Mutating an antibody Fv against the DnaA helix-turn-helix

The target is the DnaA protein helix-turn-helix from Paracoccus: MTTLPRIVRQPDASPFTREDVAAIRRASSEVMAIEGIAGEAAKLAGMTFARITGPDRHAAAVKVRDVICYRCNALGYSASDIARALKRDHSTIITAIRREAARRGEI

The starting Fv, numbered sequentially along each chain: VH: QVQLVESGGGVVQPGRSLRLSCASSGFTYDYAGMHWVRQPPGKGLEWVAFIAQYFDLIYYSDSVKGRFTISRDNSKNTVYLQMNSLRAEDTALYYCARQEFESRNDYMSWYWGQGTLVTVSS VL: EIVLTQSPSSLSASVQDRVTITCRASQVVSNELAWFQQKPGKAPKLLIYAASNLQSGVPSRFRGSGSGTDFTLTISSLQPEDFATYYCQQYYYEPRTFGGGTKVDIK

Structure prediction before any mutation:
């Protein structure tokens, strides 16, 4: 989950620092990159991007999400950014990465 | 120009086998789910089988599970349907169809071949 | 398998009538429902995807609505070329099943 500051309409007009803006831009850029990877995986699997980010727990969607998580982790994306992109909690992402590594015989 | 061409249909006796082929051209090969959909004469559409480009995602309708096998040869842009232990109720026009999605939105497209007729009779 | 029940199975209508066809899914399919038109001797033609989105080149008299389990195709003013059989199809779960069809005949 992104911890970005909330915009507050108050007499004091100091809602964001330079560090806040940089963090927002970096988090947005990384989430967009993961969404791109997820979207291409969904196309190759013959399903919608919405299904990948939605609640479907059937084996096909789980398998595709596991691959997405594994690939993004291998590329160096944080589990937190993957979780935000896929609308999942952090522990789900870790489990998905491990499940895919096991499928590949790596653990 | 995108195109799907089915072949391999014909008349066969019950219990025999046929292999259908679906050749694709004009598509970006990396972005497709491929289907077989059949239509018995005068009846509705019945989904038969699906194969994804990757992920080993293969699905069958209950009516053909265990008898039919879908496969693809990526080097030939061709999808196959191996139909074993054919029955009279398998008589139908068999369409090959391609279902494409876009990566970041709800857009979806379908492309259909003209179908290949399979008749199972004694 | 998800069963899609279309109603009615057939209907007779006159040119310029408003036609309404329903499709009910045995389980929730989100908005991942398509409508196809098929004329004799022809392959099906996609009209509506994602429950309500009109495919390119489809006349605006066609309208899709619904979500979850209950979906409707409406033709606001039936034209002579609209006499055909209409199928719904869900693509949320495997296998991606079709409804039984609704034949629209001239009255």
């Amino acid at each position: 989950m992104t911890t970005l500051p909330r915009i507050v309409r108050q007499p004091d007009a100091s809602p964001f620092t330079r560090e806040d803006v940089a963090a927002i831009r970096r988090a947005s850029s990384e989430v967009m990159a993961i969404e791109g990877i997820a979207g291409e995986a969904a196309k190759l699997a013959g399903m919608t991007f919405a299904r990948i980010t939605g609640p479907d727990r059937h084996a096909a969607a789980v398998k595709v999400r596991d691959v997405i998580c594994y690939r993004c982790n291998a590329l160096g994306y944080s589990a937190s950014d993957i979780a935000r992109a896929l609308k999942r909690d952090h522990s789900t992402i870790i489990t998905a990465i491990r499940r895919e590594a096991a499928r590949r015989g790596e653990i | 120009q995108v195109q799907l061409v089915e072949s391999g249909g014909g008349v066969v006796q019950p219990g025999r086998s046929l292999r259908l082929s679906c050749a694709s051209s004009g598509f970006t090969y990396d972005y497709a789910g491929m289907h077989w959909v059949r239509q018995p004469p005068g009846k509705g559409l019945e989904w038969v089988a699906f194969i994804a480009q990757y992920f080993d995602l293969i699905y069958y309708s209950d009516s053909v599970k265990g008898r039919f096998t879908i496969s693809r040869d990526n080097s030939k842009n061709t999808v196959y349907l191996q139909m074993n232990s054919l029955r009279a109720e398998d008589t139908a026009l068999y369409y090959c169809a391609r279902q494409e999605f876009e990566s970041r939105n709800d857009y979806m497209s379908w492309y259909w071949g003209q179908g290949t007729l399979v008749t199972v009779s004694s | 398998e998800i069963v899609l029940t279309q109603s009615p199975s057939s209907l007779s209508a006159s040119v310029q009538d408003r036609v309404t066809i329903t499709c009910r899914a045995s389980q929730v399919v989100s908005n991942e429902l398509a409508w196809f038109q098929q004329k004799p001797g022809k392959a099906p033609k996609l009209l509506i995807y994602a429950a309500s989105n009109l495919q390119s080149g489809v006349p605006s008299r066609f309208r899709g609505s619904g979500s979850g389990t209950d979906f409707t195709l409406t033709i606001s003013s039936l034209q002579p070329e609209d006499f055909a059989t209409y199928y719904c199809q869900q693509y949320y779960y495997e296998p991606r099943t079709f409804g039984g069809g609704t034949k629209v005949d001239i009255k």

All structures and binding outcomes here are computed predictions, not measurements.

Round 1. Is the Fv predicted to bind the target better with VL Y91S?

Result: No, far worse. VL Tyr91, in CDR-L3, rests against target Thr48, and with serine the Fv cannot be placed reliably on the target. Serine keeps a hydroxyl but lacks the ring, which suggests that bulk and reach matter here. The starting design remains the running best.

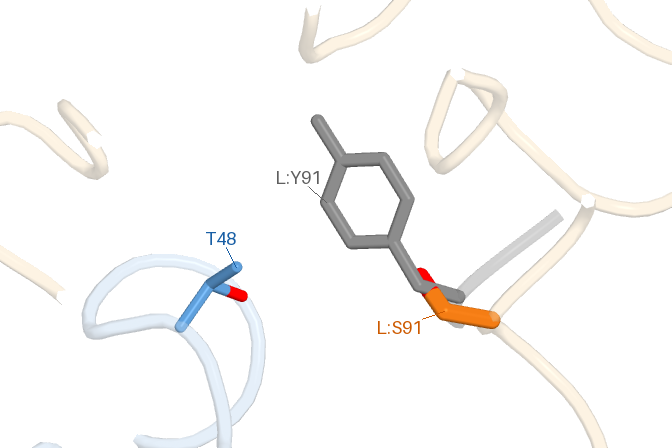
VL Y91S beside target Thr48, with the old side chain gray, the new one orange and the target blue. Each close-up shows one of several predicted models, with close polar atoms joined by dashes; the text follows the consensus of the predictions, so the two can differ.

Round 2. Would VH Y54M, S103N and D106Y together be a step backward?

Result: Yes, predicted binding worsens greatly, and all three are dropped. Beforehand, VH Tyr54 contacts target Leu44, VH Ser103 lies against target Gly39 and Lys43, and VH Asp106 has no consistent partner. The variant yields no dependable structure, so the loss cannot be traced to one mutation.

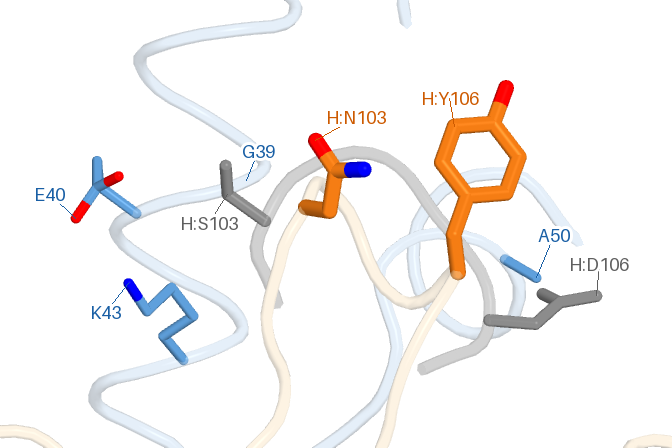
VH S103N and D106Y, overlaid on the earlier pose near target Gly39, Glu40, Lys43 and Ala50.

Round 3. Could VH L57S weaken the interaction with the target?

Result: Yes, it is predicted to weaken it, so leucine stays. VH Leu57, in CDR-H2, covers target Ala45 and Ala60, whereas the serine variant has no clear binding position. A short polar side chain is probably a poor partner for these methyl groups.

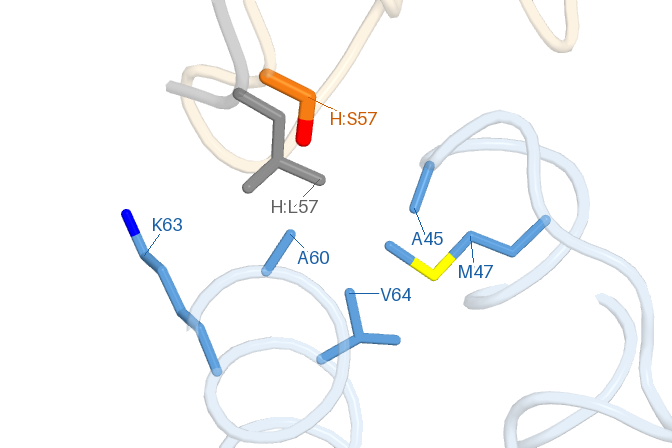
VH L57S with target Ala45, Met47, Ala60, Lys63 and Val64.

Round 4. Does modelled binding improve with VH A52R, Y54L and E102N?

Result: No, it is much worse, and the set is discarded. In the running best, VH Ala52 sits against target Ala45, VH Tyr54 meets target Leu44, and VH Glu102 grazes target Lys43. The new contacts are too uncertain to read. Arginine may overfill the alanine's space, but its effect is not isolated.

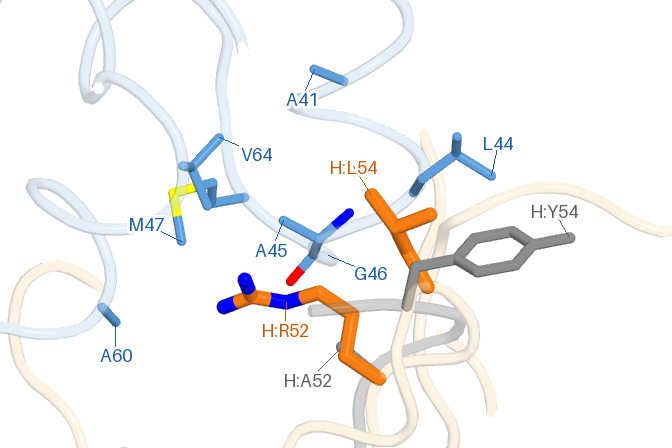
VH A52R and Y54L, overlaid on the earlier pose around target Leu44 and Ala45.

Round 5. Would VH E102K set this binder back?

Result: Yes, computed binding falls sharply, so glutamate stays. VH Glu102, in CDR-H3, only brushes target Lys43, yet the lysine variant finds no reliable fit. So light a contact hardly explains the loss. Charges act over a distance, however, and the reversal may turn attraction to target Lys43 into repulsion.

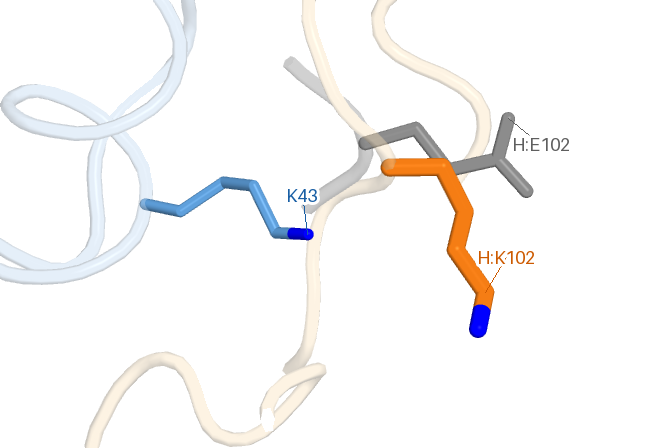
VH E102K, overlaid on the earlier pose beside target Lys43.

Round 6. Could VH Q53A loosen the hold on the target?

Result: Unlikely; it is predicted to strengthen it. VH Gln53 scarcely reaches target Leu44, while alanine nestles against that residue and forms a backbone-to-backbone hydrogen bond with it. The smaller side chain probably lets CDR-H2 approach the helix more closely. Elsewhere, VH Tyr29 gains contact with target Lys43, and VL Tyr93 leaves target Asp56. VH Q53A joins the running best.

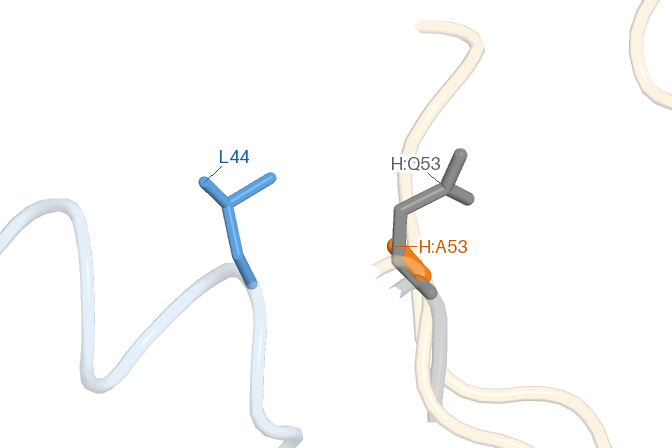
VH Q53A beside target Leu44.

Round 7. Is the Fv expected to bind better with VH G33N?

Result: No, about the same. VH Gly33, in CDR-H1, has no stable contact, whereas asparagine lies against target Gly46 and hydrogen-bonds to the backbone of target Lys43 and Gly46. Losses may offset these gains: VH Tyr29 and Tyr31 part from target Lys43 and Leu44, respectively, and VL Glu94 loses its salt bridge to target Arg51. The running best is unchanged.

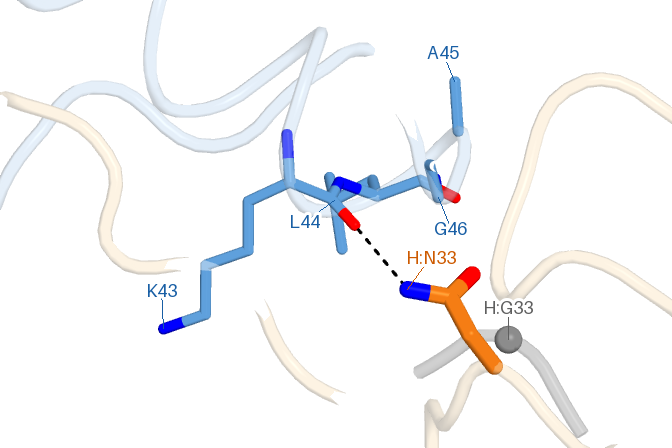
VH G33N near target Lys43 to Gly46, with the old binder overlaid on the new pose.

Round 8. Would VH R104T be a step backward?

Result: No, in the prediction it is more like standing still, and it is not adopted. VH Arg104 leans on target Glu35 and forms a salt bridge with it, while threonine only skims target Glu35 and Phe49. The bridge seems to add little, as is common when water competes for both charges.

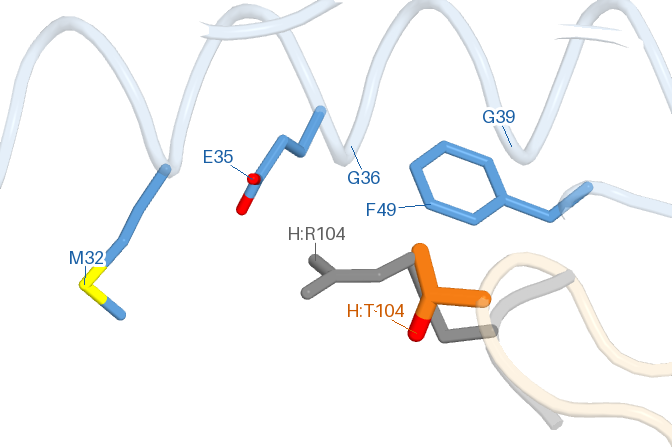
VH R104T with target Met32, Glu35, Gly36, Gly39 and Phe49.

Round 9. Could VH F55D weaken the interaction?

Result: Yes, the predicted weakening is severe. VH Phe55, in CDR-H2, lies among target Ala41, Leu44, Ala45, Val64 and Val67, and its backbone hydrogen-bonds to target Lys63. With aspartate, no trustworthy arrangement emerges. The likely cost is removing a large hydrophobic ring and offering a charge to a nonpolar patch. Phenylalanine stays.

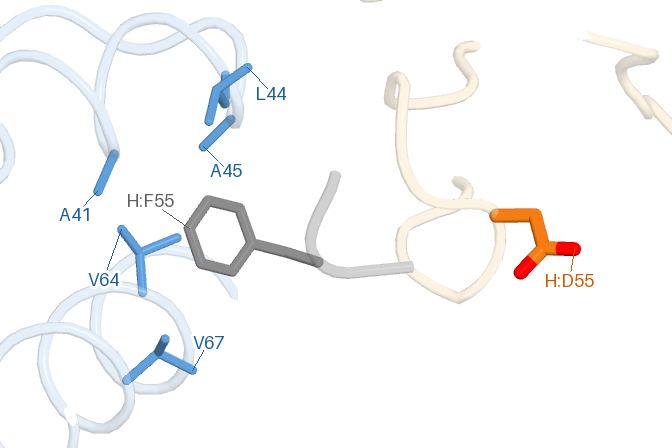
VH F55D, overlaid on the earlier pose among target Ala41, Leu44, Ala45, Val64 and Val67.

Round 10. Does the Fv bind better with VH Y31L, F50Y and S103R?

Result: No, it is predicted to bind worse, and none is kept. VH Tyr50 hydrogen-bonds to the backbone of target Ala45, which phenylalanine only brushes, and VH Arg103 adds target Glu40 to serine's contact with target Gly39. However, VH Leu31 largely gives up tyrosine's contact with target Leu44, and the bridge from VL Glu94 to target Arg51 breaks. The losses appear to outweigh the gains, though no single mutation can be blamed.

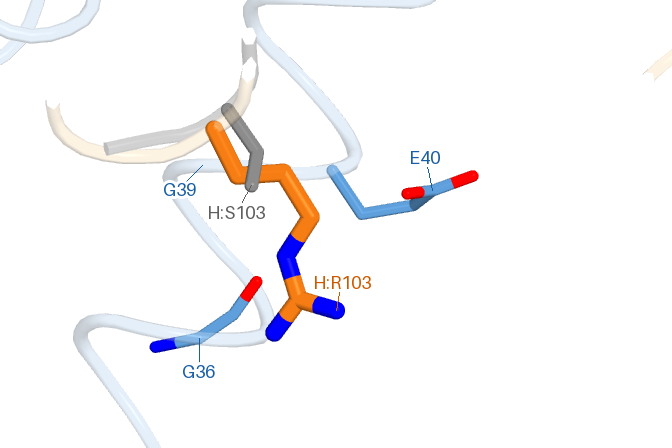
VH S103R with target Gly36, Gly39 and Glu40.

Round 11. Would VH A52I, F55W and F101D set the binder back?

Result: Yes, modelled binding is far worse, and the set is dropped. VH Ala52 and Phe55 occupy the nonpolar patch around target Ala45, and VH Phe101 covers the target loop of Gly46, Met47 and Thr48. The variant's placement is unresolved. Crowding in CDR-H2, a charge replacing the CDR-H3 ring, or both could be responsible.

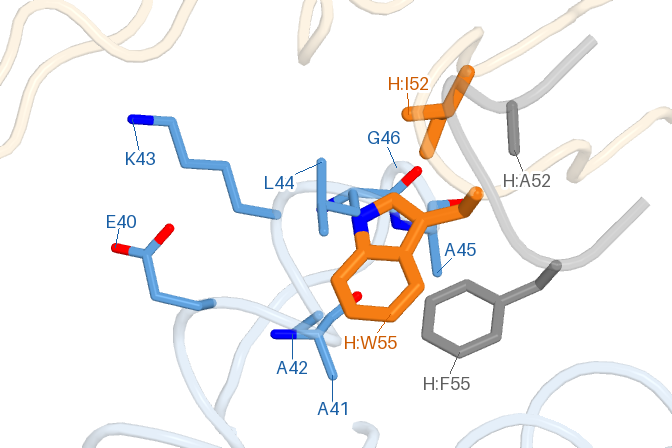
VH F55W and A52I, overlaid on the earlier pose along target Glu40 to Gly46.

Round 12. Could VL Y91L weaken the interaction?

Result: Yes, weaker binding is expected, so tyrosine stays. VL Tyr91 now only grazes target Thr48, and leucine grazes target Arg51 instead. VL Glu32 no longer rests against target Thr48, VL Glu94 loses its bridge to target Arg51, and VH Tyr31 leaves target Leu44. Together with the serine result, this suggests that the ring helps position its neighbors.

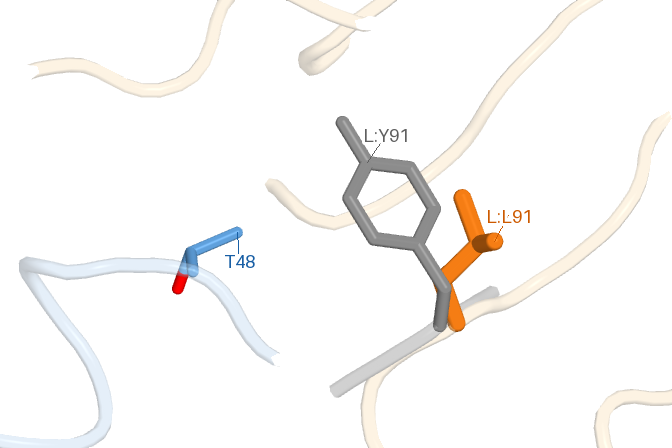
VL Y91L beside target Thr48.

Round 13. Does computed binding improve with VH S103F, VH R104N and VL R96I?

Result: No, it is worse, and all three are set aside. VH Phe103 extends beyond target Gly39 to Glu35 and Gly36, but VH Asn104 loses arginine's hold on target Glu35. VL Ile96 removes a positive charge near target Arg51, yet also gives up a hydrogen bond to the backbone of target Gly46. Since losing VH Arg104 is tolerated in round 8, suspicion leans toward the other two positions, without proof.

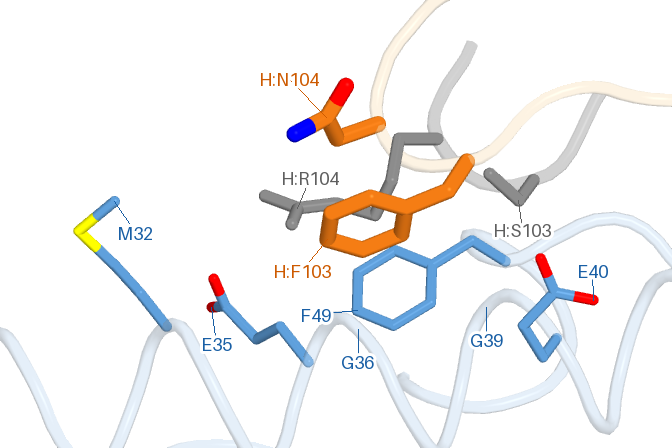
VH S103F and R104N near target Glu35, Gly36, Gly39 and Phe49.

Round 14. Would VL Y93D be a step backward?

Result: No, predicted binding holds roughly level. Aspartate keeps tyrosine's contact with target His58 and adds a hydrogen bond, and VL Tyr92 also reaches that histidine. Meanwhile, VL Glu94 loses its bridge to target Arg51, perhaps making an even trade. The running best keeps tyrosine.

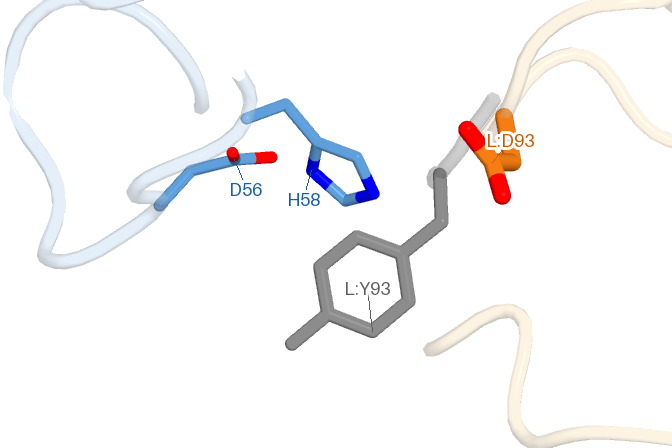
VL Y93D with target Asp56 and His58.

Round 15. Could VH S103G loosen the hold on the target?

Result: Unlikely; the modelled interaction strengthens. VH Ser103 sits against target Gly39, while glycine makes only faint contact with target Phe49. The gains are nearby: VH Glu102 forms a salt bridge with target Lys43, and VH Asp106 meets target Thr48 and hydrogen-bonds to the backbone of target Phe49, although VL Glu32 fits less closely against target Thr48. Glycine permits unusual backbone angles and may let CDR-H3 bring its acidic residues into place. VH S103G joins the running best.

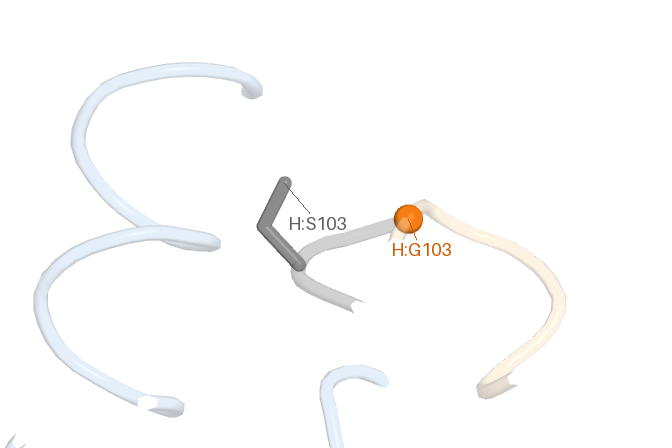
VH S103G, with the old binder overlaid on the new pose and no target residue near enough to draw.

Round 16. Is the Fv predicted to bind better with VL E32Y?

Result: No, worse, so glutamate stays. VL Glu32, in CDR-L1, hydrogen-bonds to target Thr48 and pairs with the charge of target Arg51. Tyrosine rests on that threonine and bonds to the arginine's backbone, but cannot replace the salt bridge, which may explain the decline. VH Glu102 also loses its bridge to target Lys43, and the VL Tyr91 backbone loses a hydrogen bond to target Arg51.

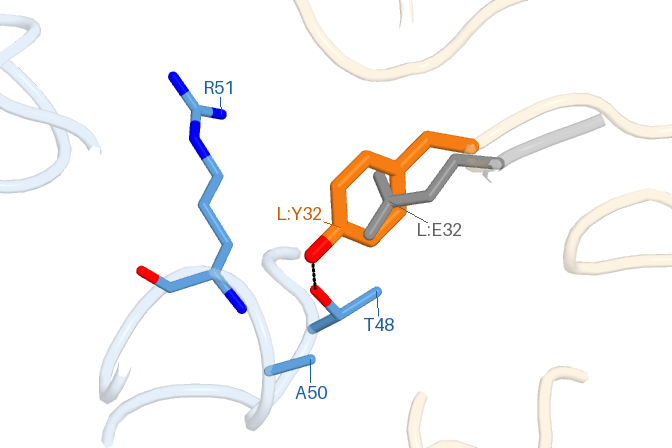
VL E32Y with target Thr48, Ala50 and Arg51.

Round 17. Would VH G33N, Y54K and R104T set the binder back?

Result: No, they are a predicted step forward, and all three join the running best. VH Asn33 hydrogen-bonds to the backbone of target Lys43, which glycine hardly reaches. VH Lys54 keeps tyrosine's backbone bond to target Leu44 and also lies against that residue. VH Thr104 retains contact with target Glu35 and Phe49 without the salt bridge. G33N and R104T each change little alone, but those rounds precede S103G, so Y54K cannot simply take the credit.

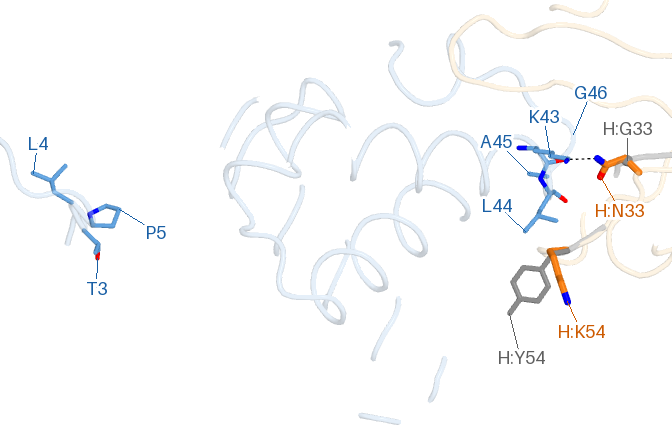
VH Y54K and G33N with target Thr3 to Pro5 and Lys43 to Gly46.

Round 18. Could VH D106N weaken the interaction?

Result: Yes, it is expected to, and aspartate stays. VH Asp106 contacts target Thr48 and Phe49 and hydrogen-bonds to the backbone of target Phe49 and Ala50. Asparagine keeps only the Thr48 contact and the Phe49 bond. A carboxylate accepts hydrogen bonds through both oxygens, so it probably suits consecutive backbone NH groups better than an amide does. VL Tyr91 also leaves target Thr48, while VL Tyr93 gains target His58.

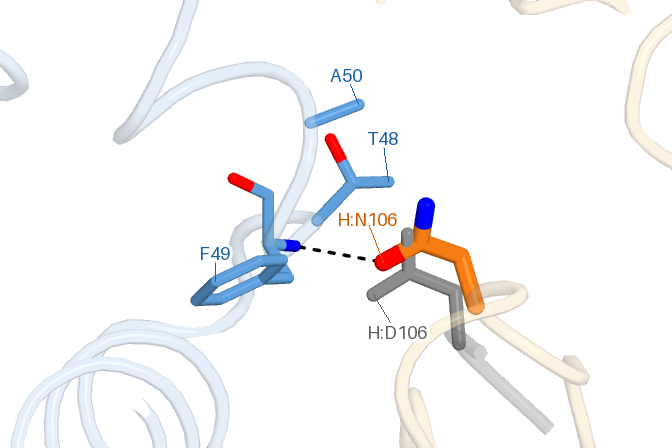
VH D106N with target Thr48, Phe49 and Ala50.

The best design overall carries VH G33N, Q53A, Y54K, S103G and R104T, and is predicted to bind far better than the start: VH: QVQLVESGGGVVQPGRSLRLSCASSGFTYDYANMHWVRQPPGKGLEWVAFIAAKFDLIYYSDSVKGRFTISRDNSKNTVYLQMNSLRAEDTALYYCARQEFEGTNDYMSWYWGQGTLVTVSS VL: EIVLTQSPSSLSASVQDRVTITCRASQVVSNELAWFQQKPGKAPKLLIYAASNLQSGVPSRFRGSGSGTDFTLTISSLQPEDFATYYCQQYYYEPRTFGGGTKVDIK

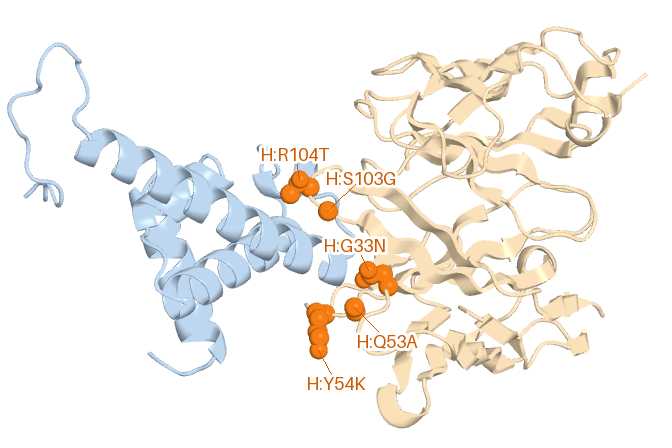
The final complex, with the target pale blue, the binder pale orange and side chains that differ from the start as orange spheres.

The predictions favor a hydrophobic CDR-H2 against the target's helices. In the confidently modelled final interface, VH Phe55 covers target Ala41, Leu44, Ala45, Val64 and Val67, flanked by VH Leu57 and Ala52. A small residue at VH 53 seems to help the backbone bond to target Leu44, which VH Tyr31 and Lys54 also contact. VH Asn33, Lys54 and Thr104 are favored as a set.

Along the target stretch from Gly46 to Arg51, the favored design combines rings at VH 101 and VL 91 with carboxylates at VH 106 and VL 32. Another carboxylate, VH Glu102, faces target Lys43, and glycine at VH 103 appears to help CDR-H3 settle. VH 104 and VL 93 tolerate the single substitutions tried.

The predictions argue against small polar or acidic replacements on the hydrophobic patch, a positive charge at VH 102, neutralizing VH 106 or VL 32, and removing the ring at VL 91. Larger residues at VH 52 and 103 also deserve caution, although they fare poorly only in combinations and are never tested alone.